Substitutions in a minibinder against an Endozoicomonadaceae SprT-like protein

The target is a SprT-like domain-containing protein from Endozoicomonadaceae.

Target sequence: MSSDLHQIQQRVIELYALAEQLLQRSFRKPYLRLDLKGETAGQAWIEKRQLRFNPVLLKENREHFLKQTVAHEVAHLLAYDIHGSRIRAHGREWQSIMTDVFQLPADRCHSYDTHRSGRRQWLYQCRCEGKTIALGTTRHNRYHKGTVYLCTTCKAPLKYYGRVQADSEET

Starting binder sequence: MAKLTASDKRMARRIMRRVRRENGLPPDFDEEDFQVLLRLLRHLKENRPNPSREEMERLLRLVARLLAESEKQQAAQER

Structure prediction before any mutation:
Amino acid sequence: MSSDLHQIQQRVIELYALAEQLLQRSFRKPYLRLDLKGETAGQAWIEKRQLRFNPVLLKENREHFLKQTVAHEVAHLLAYDIHGSRIRAHGREWQSIMTDVFQLPADRCHSYDTHRSGRRQWLYQCRCEGKTIALGTTRHNRYHKGTVYLCTTCKAPLKYYGRVQADSEET
Amino acid sequence: MAKLTASDKRMARRIMRRVRRENGLPPDFDEEDFQVLLRLLRHLKENRPNPSREEMERLLRLVARLLAESEKQQAAQER
């Protein structure tokens, strides 16, 4: 098993342990795949008992992905197991699992890549105040290999900023 | 943040080995899997100031069983 898939499996076991401990019942564990491409971080397939994750987004955002994204998808499976199929995907049932079972935020961190949808996955800063610039994966990889990108406005080199942090305010 | 004592870690290792034996697995275990046990034990202590030894052991047995079941399932798929 790959190191990445093993880390996800460990996190999934951790989350199921929290749920089984709190709710005093067992739940079926899903099969895991690291085969998503593009911009989607994860998918929960209820009938197949399967979670699919994006290995690129995992490698680039490991801590948040393991903490929040994996939990987001597990919560879908648990919500359906507890409440049945006639619930909204991100409704009260899913939210209560995130907050009450996992002790994680449900609203602000439930969708890993919604702030970076489309082809913009990586934020960079220049000298312009309050400005961040998104680069796609290709340019991001080239940056880490030594390519210098310049801001079209201020002409300063772009510096990798990462994700927008909840407590990081740039103004 | 709750700190784990040496006694806590010895208890966790003993339970991990016992549950693995009960599941037909070698007593040796992945250190990363052991860290899952320790993280959940730490989580319990953070949410309950003085958990009983019985509460701690029950949690550790649950986690160790889930890890063992996952390991057996993975081995069956690789055949």
């Amino acid at each position: 098993m790959s190191s990445d898939l093993h880390q996800i499996q460990q996190r999934v076991i951790e989350l199921y342990a929290l749920a089984e401990q709190l709710l005093q019942r067992s739940f079926r564990k899903p099969y895991l795949r690291l085969d998503l491409k593009g911009e989607t971080a994860g998918q929960a397939w209820i009938e197949k008992r399967q979670l699919r994750f994006n290995p690129v987004l995992l490698k680039e955002n490991r801590e948040h992905f393991l903490k929040q994204t994996v939990a987001h998808e597990v919560a879908h499976l648990l919500a359906y197991d507890i409440h049945g199929s006639r619930i909204r995907a991100h409704g009260r049932e899913w939210q209560s699992i995130m907050t009450d079972v996992f002790q994680l935020p449900a609203d602000r961190c439930h969708s890993y890549d919604t702030h970076r949808s489309g082809r913009r996955q990586w934020l960079y800063q220049c000298r312009c105040e309050g400005k961040t610039i998104a680069l796609g994966t290709t340019r991001h990889n080239r940056y880490h290999k030594g390519t210098v990108y310049l801001c079209t406005t201020c002409k300063a080199p772009l510096k990798y900023y990462g994700r927008v942090q909840a407590d990081s305010e740039e103004t | 943040m709750a700190k784990l004592t040496a006694s806590d870690k010895r208890m966790a290792r003993r339970i991990m080995r016992r549950v693995r034996r009960e599941n037909g697995l070698p007593p040796d275990f992945d250190e990363e899997d052991f860290q899952v046990l320790l993280r959940l034990l730490r989580h319990l202590k953070e949410n309950r100031p003085n958990p009983s030894r019985e509460e701690m052991e029950r949690l550790l047995r649950l986690v160790a069983r889930l890890l063992a079941e996952s390991e057996k399932q993975q081995a069956a798929q690789e055949r």

All structures and changes in binding described here are computed predictions, not measurements.

The first step makes R39→H in binder helix 2, where the arginine forms a salt bridge with target E14. The prediction flags this substitution as probably binding far more loosely than the starting design, which remains the baseline. H39 hardly reaches target E14, although binder L66 gains contact with target K29. A shorter, mostly neutral histidine is presumably a poor partner for the glutamate.

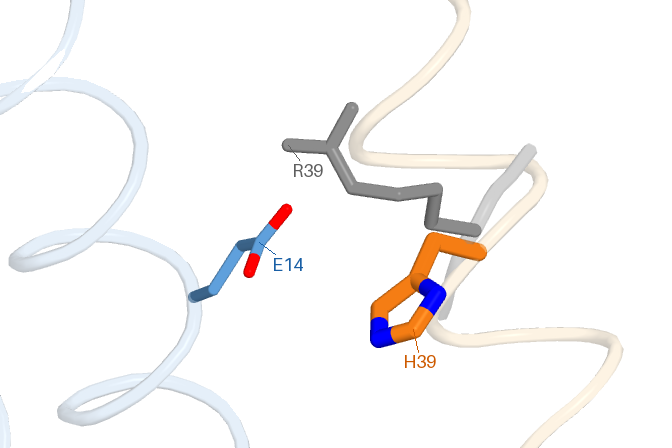
Binder R39→H beside target E14, with the old side chain in gray, the new one in orange and the target in blue. These views use one predicted model apiece and draw its polar contacts as dashes; the description keeps to bonds found in a majority of the models.

Next comes S70→K in binder helix 3, replacing a serine that hydrogen-bonds to target Q9 and rests against target I13. Judged against the baseline, it confers greatly diminished predicted binding and is dropped. The variant cannot be placed reliably on the target. One possibility is that a charged tip is unwelcome beside the nonpolar target I13.

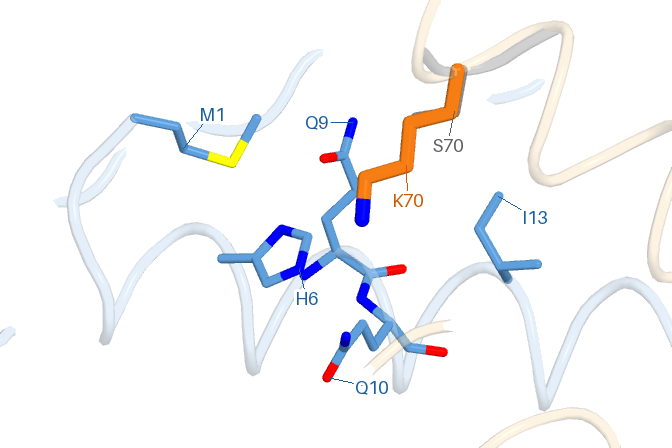
Binder S70→K, overlaid on the baseline pose, near target Q9, Q10 and I13.

The third step pairs D30→E with L40→R. Binder D30, in a loop, hydrogen-bonds to target H6, while L40 in helix 2 lies against target E14 and L18. The pair makes for a much worse predicted binder and is not kept. The bound arrangement is uncertain. Placing a charge beside target L18 may be costly, but the two substitutions cannot be judged separately.

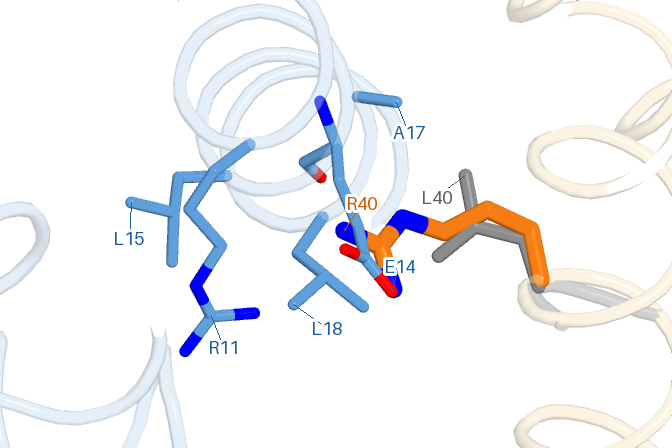
Binder L40→R, overlaid on the baseline pose, near target R11, E14 and L18.

L66→F changes a binder helix 3 leucine that contacts target I13, A17 and E20. Computed binding is far weaker, so the leucine stays. No dependable complex emerges; the rigid ring may fit poorly against this stretch of target helix.

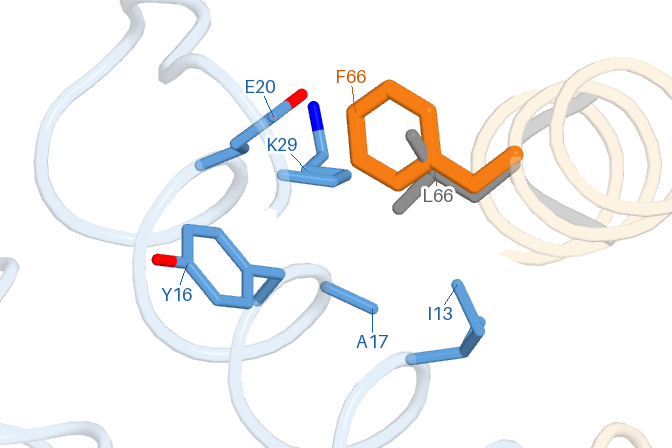
Binder L66→F, overlaid on the baseline pose, near target I13, Y16, A17 and E20.

The fifth step combines E32→Y and S70→L. Binder E32 in helix 2 only grazes target Q10, while S70 meets target Q9 and I13. Binding after these substitutions is tentatively predicted to be much reduced, and both are discarded. The new contacts are unresolved. Leucine cannot replace the serine's hydrogen bond, which may matter, though the tyrosine could also be responsible.

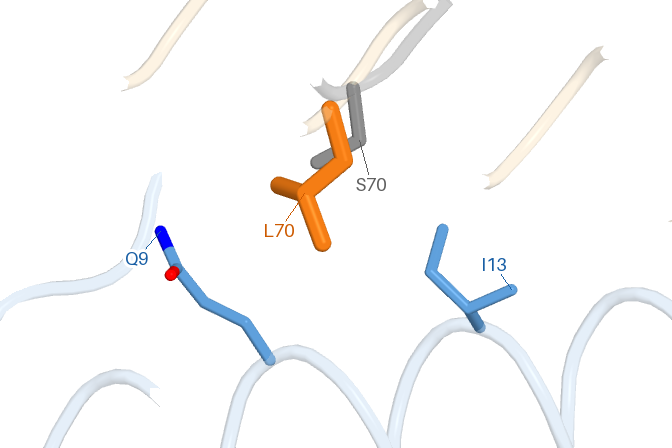
Binder S70→L with target Q9 and I13.

L66→Y returns to the binder leucine facing target I13, A17 and E20. The prediction marks it as probably far looser than the baseline, which stands. Again the binder has no reliable placement. The agreement with phenylalanine suggests that an aromatic ring suits this site poorly, with or without a hydroxyl.

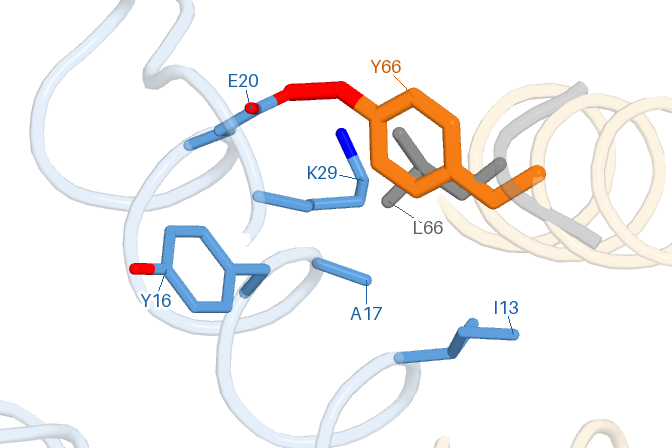
Binder L66→Y with target I13, Y16, A17 and E20.

The seventh step, H43→R, replaces a binder helix 2 histidine that leans on target L18. Relative to the baseline, it confers improved predicted binding and is carried forward. R43 keeps the contact with target L18, hydrogen-bonds to the backbone of target V101 and F102, and both touches and hydrogen-bonds to target Q103. Arginine's length probably lets its stem cover the leucine while its guanidinium group donates hydrogen bonds beyond histidine's reach.

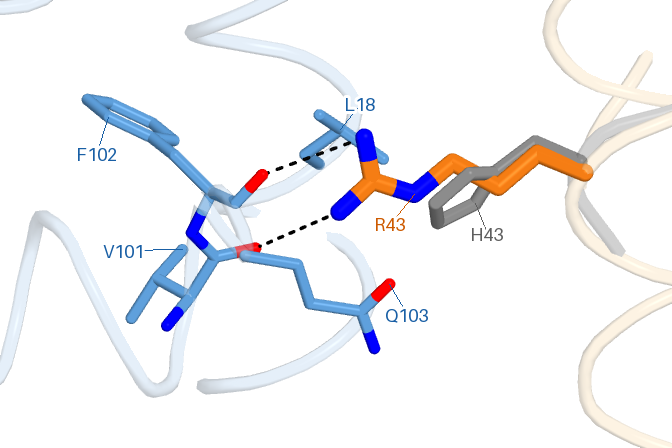
Binder H43→R with target L18, V101, F102 and Q103.

On this baseline, L66→R replaces a binder leucine that now sits against target I13, Y16 and A17. It makes for a far worse binder in the prediction and is rejected. There is no trustworthy pose to inspect, but a largely nonpolar patch would be expected to accommodate a charged group poorly.

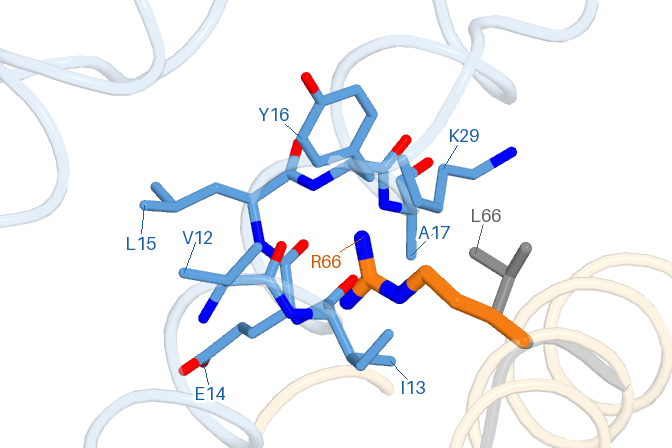
Binder L66→R, overlaid on the baseline pose, near target I13, Y16, A17 and K29.

The ninth step makes L62→I and Q73→E in binder helix 3. L62 contacts target A17, E20 and Q21, whereas Q73 merely brushes target Y31. Computed binding is tighter, and the pair joins R43 in the baseline.

I62 meets the same target residues as the leucine, and E73 has no persistent contact. Elsewhere, binder E32 gains a backbone hydrogen bond with target Q10, binder R58 a hydrogen bond to target Q21, and binder E69 a salt bridge with target K29. Binder R43 loses its bond to the target V101 backbone and its packing against target Q103. The benefit may come from a small resettling of the interface, and neither substitution can be credited alone.

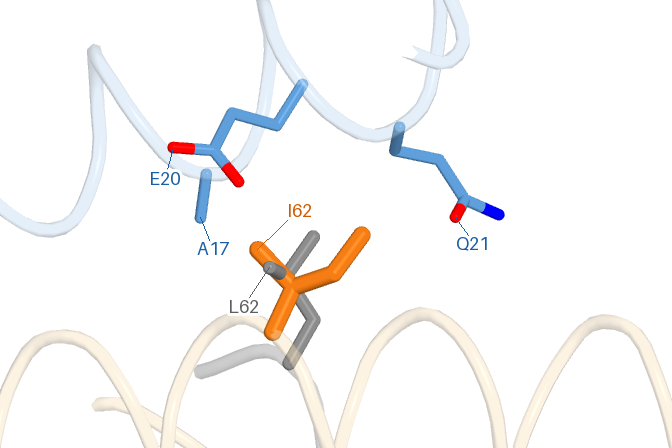
Binder L62→I with target A17, E20 and Q21.

L66→V follows, at a binder leucine that now contacts target I13, Y16, A17 and K29, with a backbone hydrogen bond to the last. Predicted binding afterwards appears greatly reduced, and the baseline holds. V66 loses target Y16 and that hydrogen bond. Binder E32 picks up target H6 and binder V63 picks up target A17, but hydrogen bonds from binder D33, R43 and R58 to target Q10, the F102 backbone and Q21, respectively, disappear. Valine is probably too short to fill the site. Taken with the larger replacements, this points to a close match to leucine's shape.

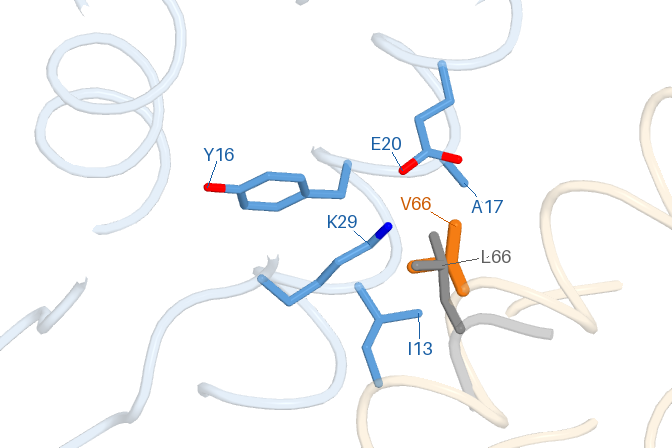
Binder L66→V with target I13, Y16, A17 and K29.

The eleventh step, R65→F, alters a binder helix 3 arginine that forms a salt bridge with target E20. It is flagged in the prediction as probably looser than the baseline and is set aside. F65 finds no lasting partner, although binder R43 recovers its bond to the target V101 backbone and its packing against target Q103. The lost charge pair likely outweighs those gains.

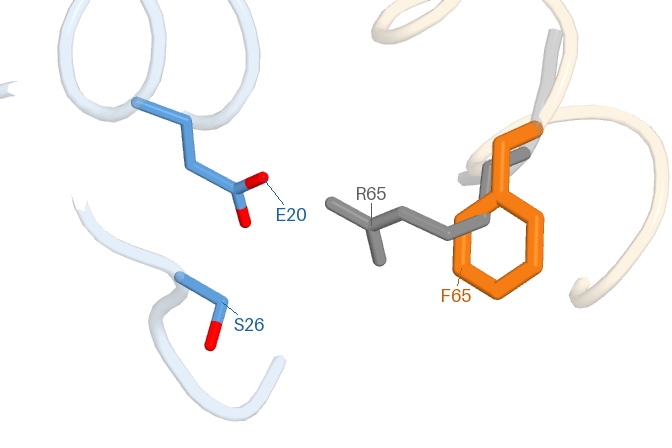
Binder R65→F with target E20 and S26.

I62→V changes the binder isoleucine lying against target A17, E20 and Q21. Compared with the baseline, it confers diminished predicted binding, so isoleucine is retained. V62 still meets target A17 and E20 but no longer Q21, suggesting that isoleucine's extra carbon helps span the patch.

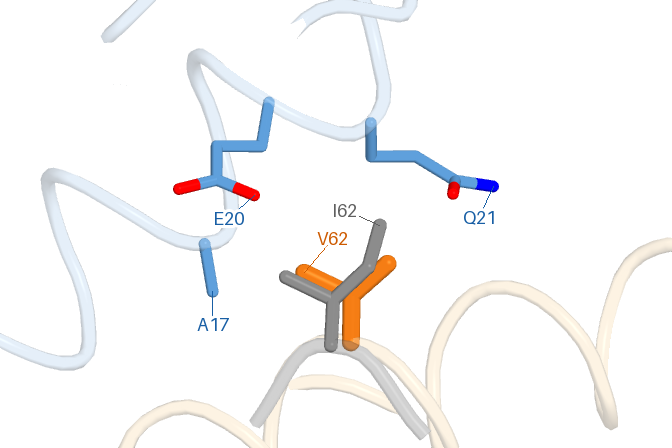
Binder I62→V with target A17, E20 and Q21.

The thirteenth step combines D30→I with I62→V. Binder D30 now only skims target H6, while I62 contacts target A17, E20 and Q21. Together they make for a worse predicted binder, and neither is adopted. I30 is just as marginal at target H6, and V62 again loses target Q21. Since valine alone has a similar effect, it is probably enough to explain the result.

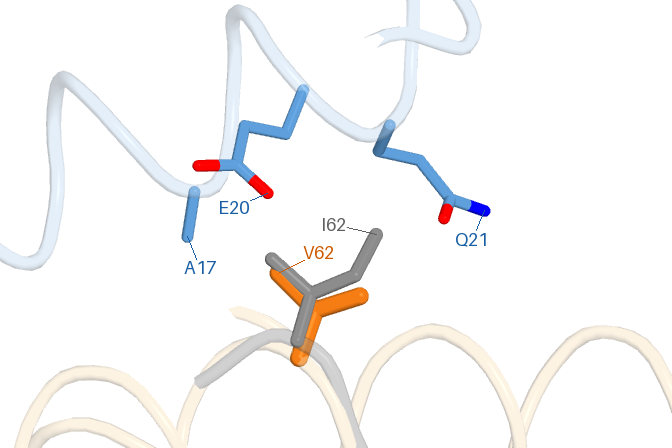
Binder I62→V, made alongside D30→I, with target A17, E20 and Q21.

R43→W and L59→Q come next. Binder R43 covers target L18 and hydrogen-bonds to target Q103 and the F102 backbone, and L59 in helix 3 rests on target Q21. The computation gives far weaker binding, leaving the baseline unchanged. The variant's position on the target is unclear. Tryptophan is unlikely to reproduce arginine's hydrogen bonding, and glutamine may pack less well than leucine, but their shares of the loss are unknown.

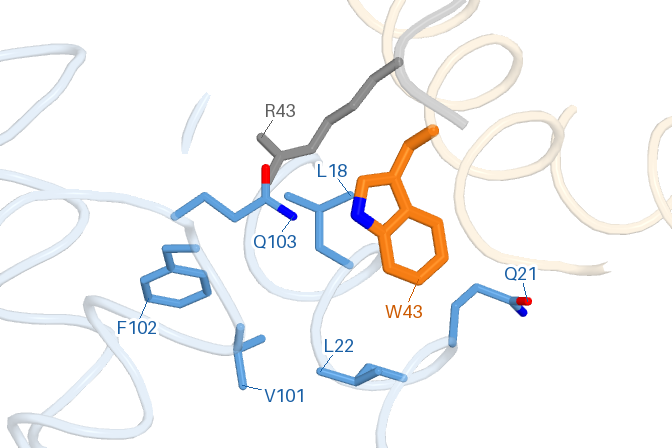
Binder R43→W with target L18, V101, F102 and Q103.

The fifteenth step is S70→Y, at a binder serine that in this baseline hydrogen-bonds to target Q9. Binding after the substitution is tentatively predicted to improve, and the tyrosine is kept. Y70 lies against target Q9, I13, K29 and L32 and hydrogen-bonds to the backbone of target P30. Binder E55 gains a backbone hydrogen bond with target Q21, binder E73 meets target Y31, and binder E69 packs against target K29 as binder L66 lets go of it. Tyrosine probably succeeds by combining a broad ring with a hydroxyl that reaches the target backbone. Lysine and leucine lack that combination, though both were tried on the starting design, and leucine only with a second substitution.

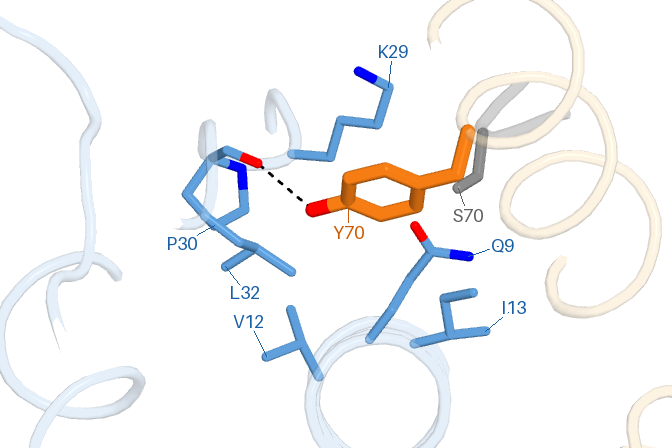
Binder S70→Y with target Q9, I13, K29, P30 and L32.

The best design carries H43→R, L62→I, S70→Y and Q73→E. It has a confidently modelled interface and is predicted to bind far better than the starting design.

Final binder sequence: MAKLTASDKRMARRIMRRVRRENGLPPDFDEEDFQVLLRLLRRLKENRPNPSREEMERLLRIVARLLAEYEKEQAAQER

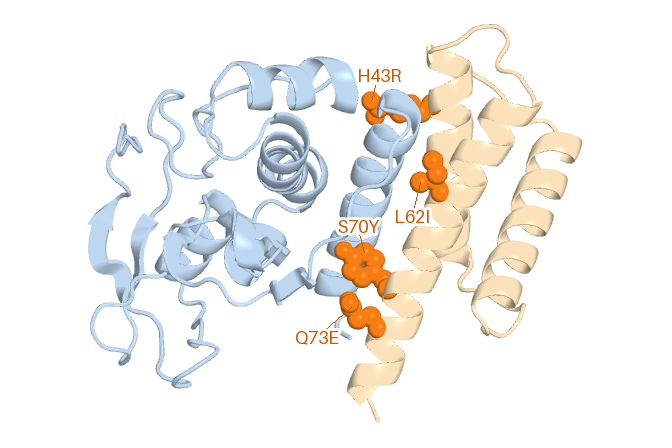
The final complex, with the target in pale blue, the binder in pale orange and the side chains that differ from the start as orange spheres.

The predictions favor a binder whose helices 2 and 3 lay well-fitted aliphatic side chains along the target helix around I13, A17, L18 and Q21. Binder position 66 prefers leucine to every alternative tried, and position 62 prefers isoleucine to valine. Binder V36, L40, L59 and L67 complete this surface, although none is tested alone. Around it, the predictions favor long side chains with polar ends: binder R39 and R65 to pair with target E14 and E20, binder R43 to reach target Q103 and the F102 backbone, and binder Y70 to cover target I13 and L32 while bonding to the P30 backbone. They argue against aromatic, charged or smaller residues at binder position 66, shortening position 62, lysine at position 70, and giving up the salt bridges to the target's glutamates.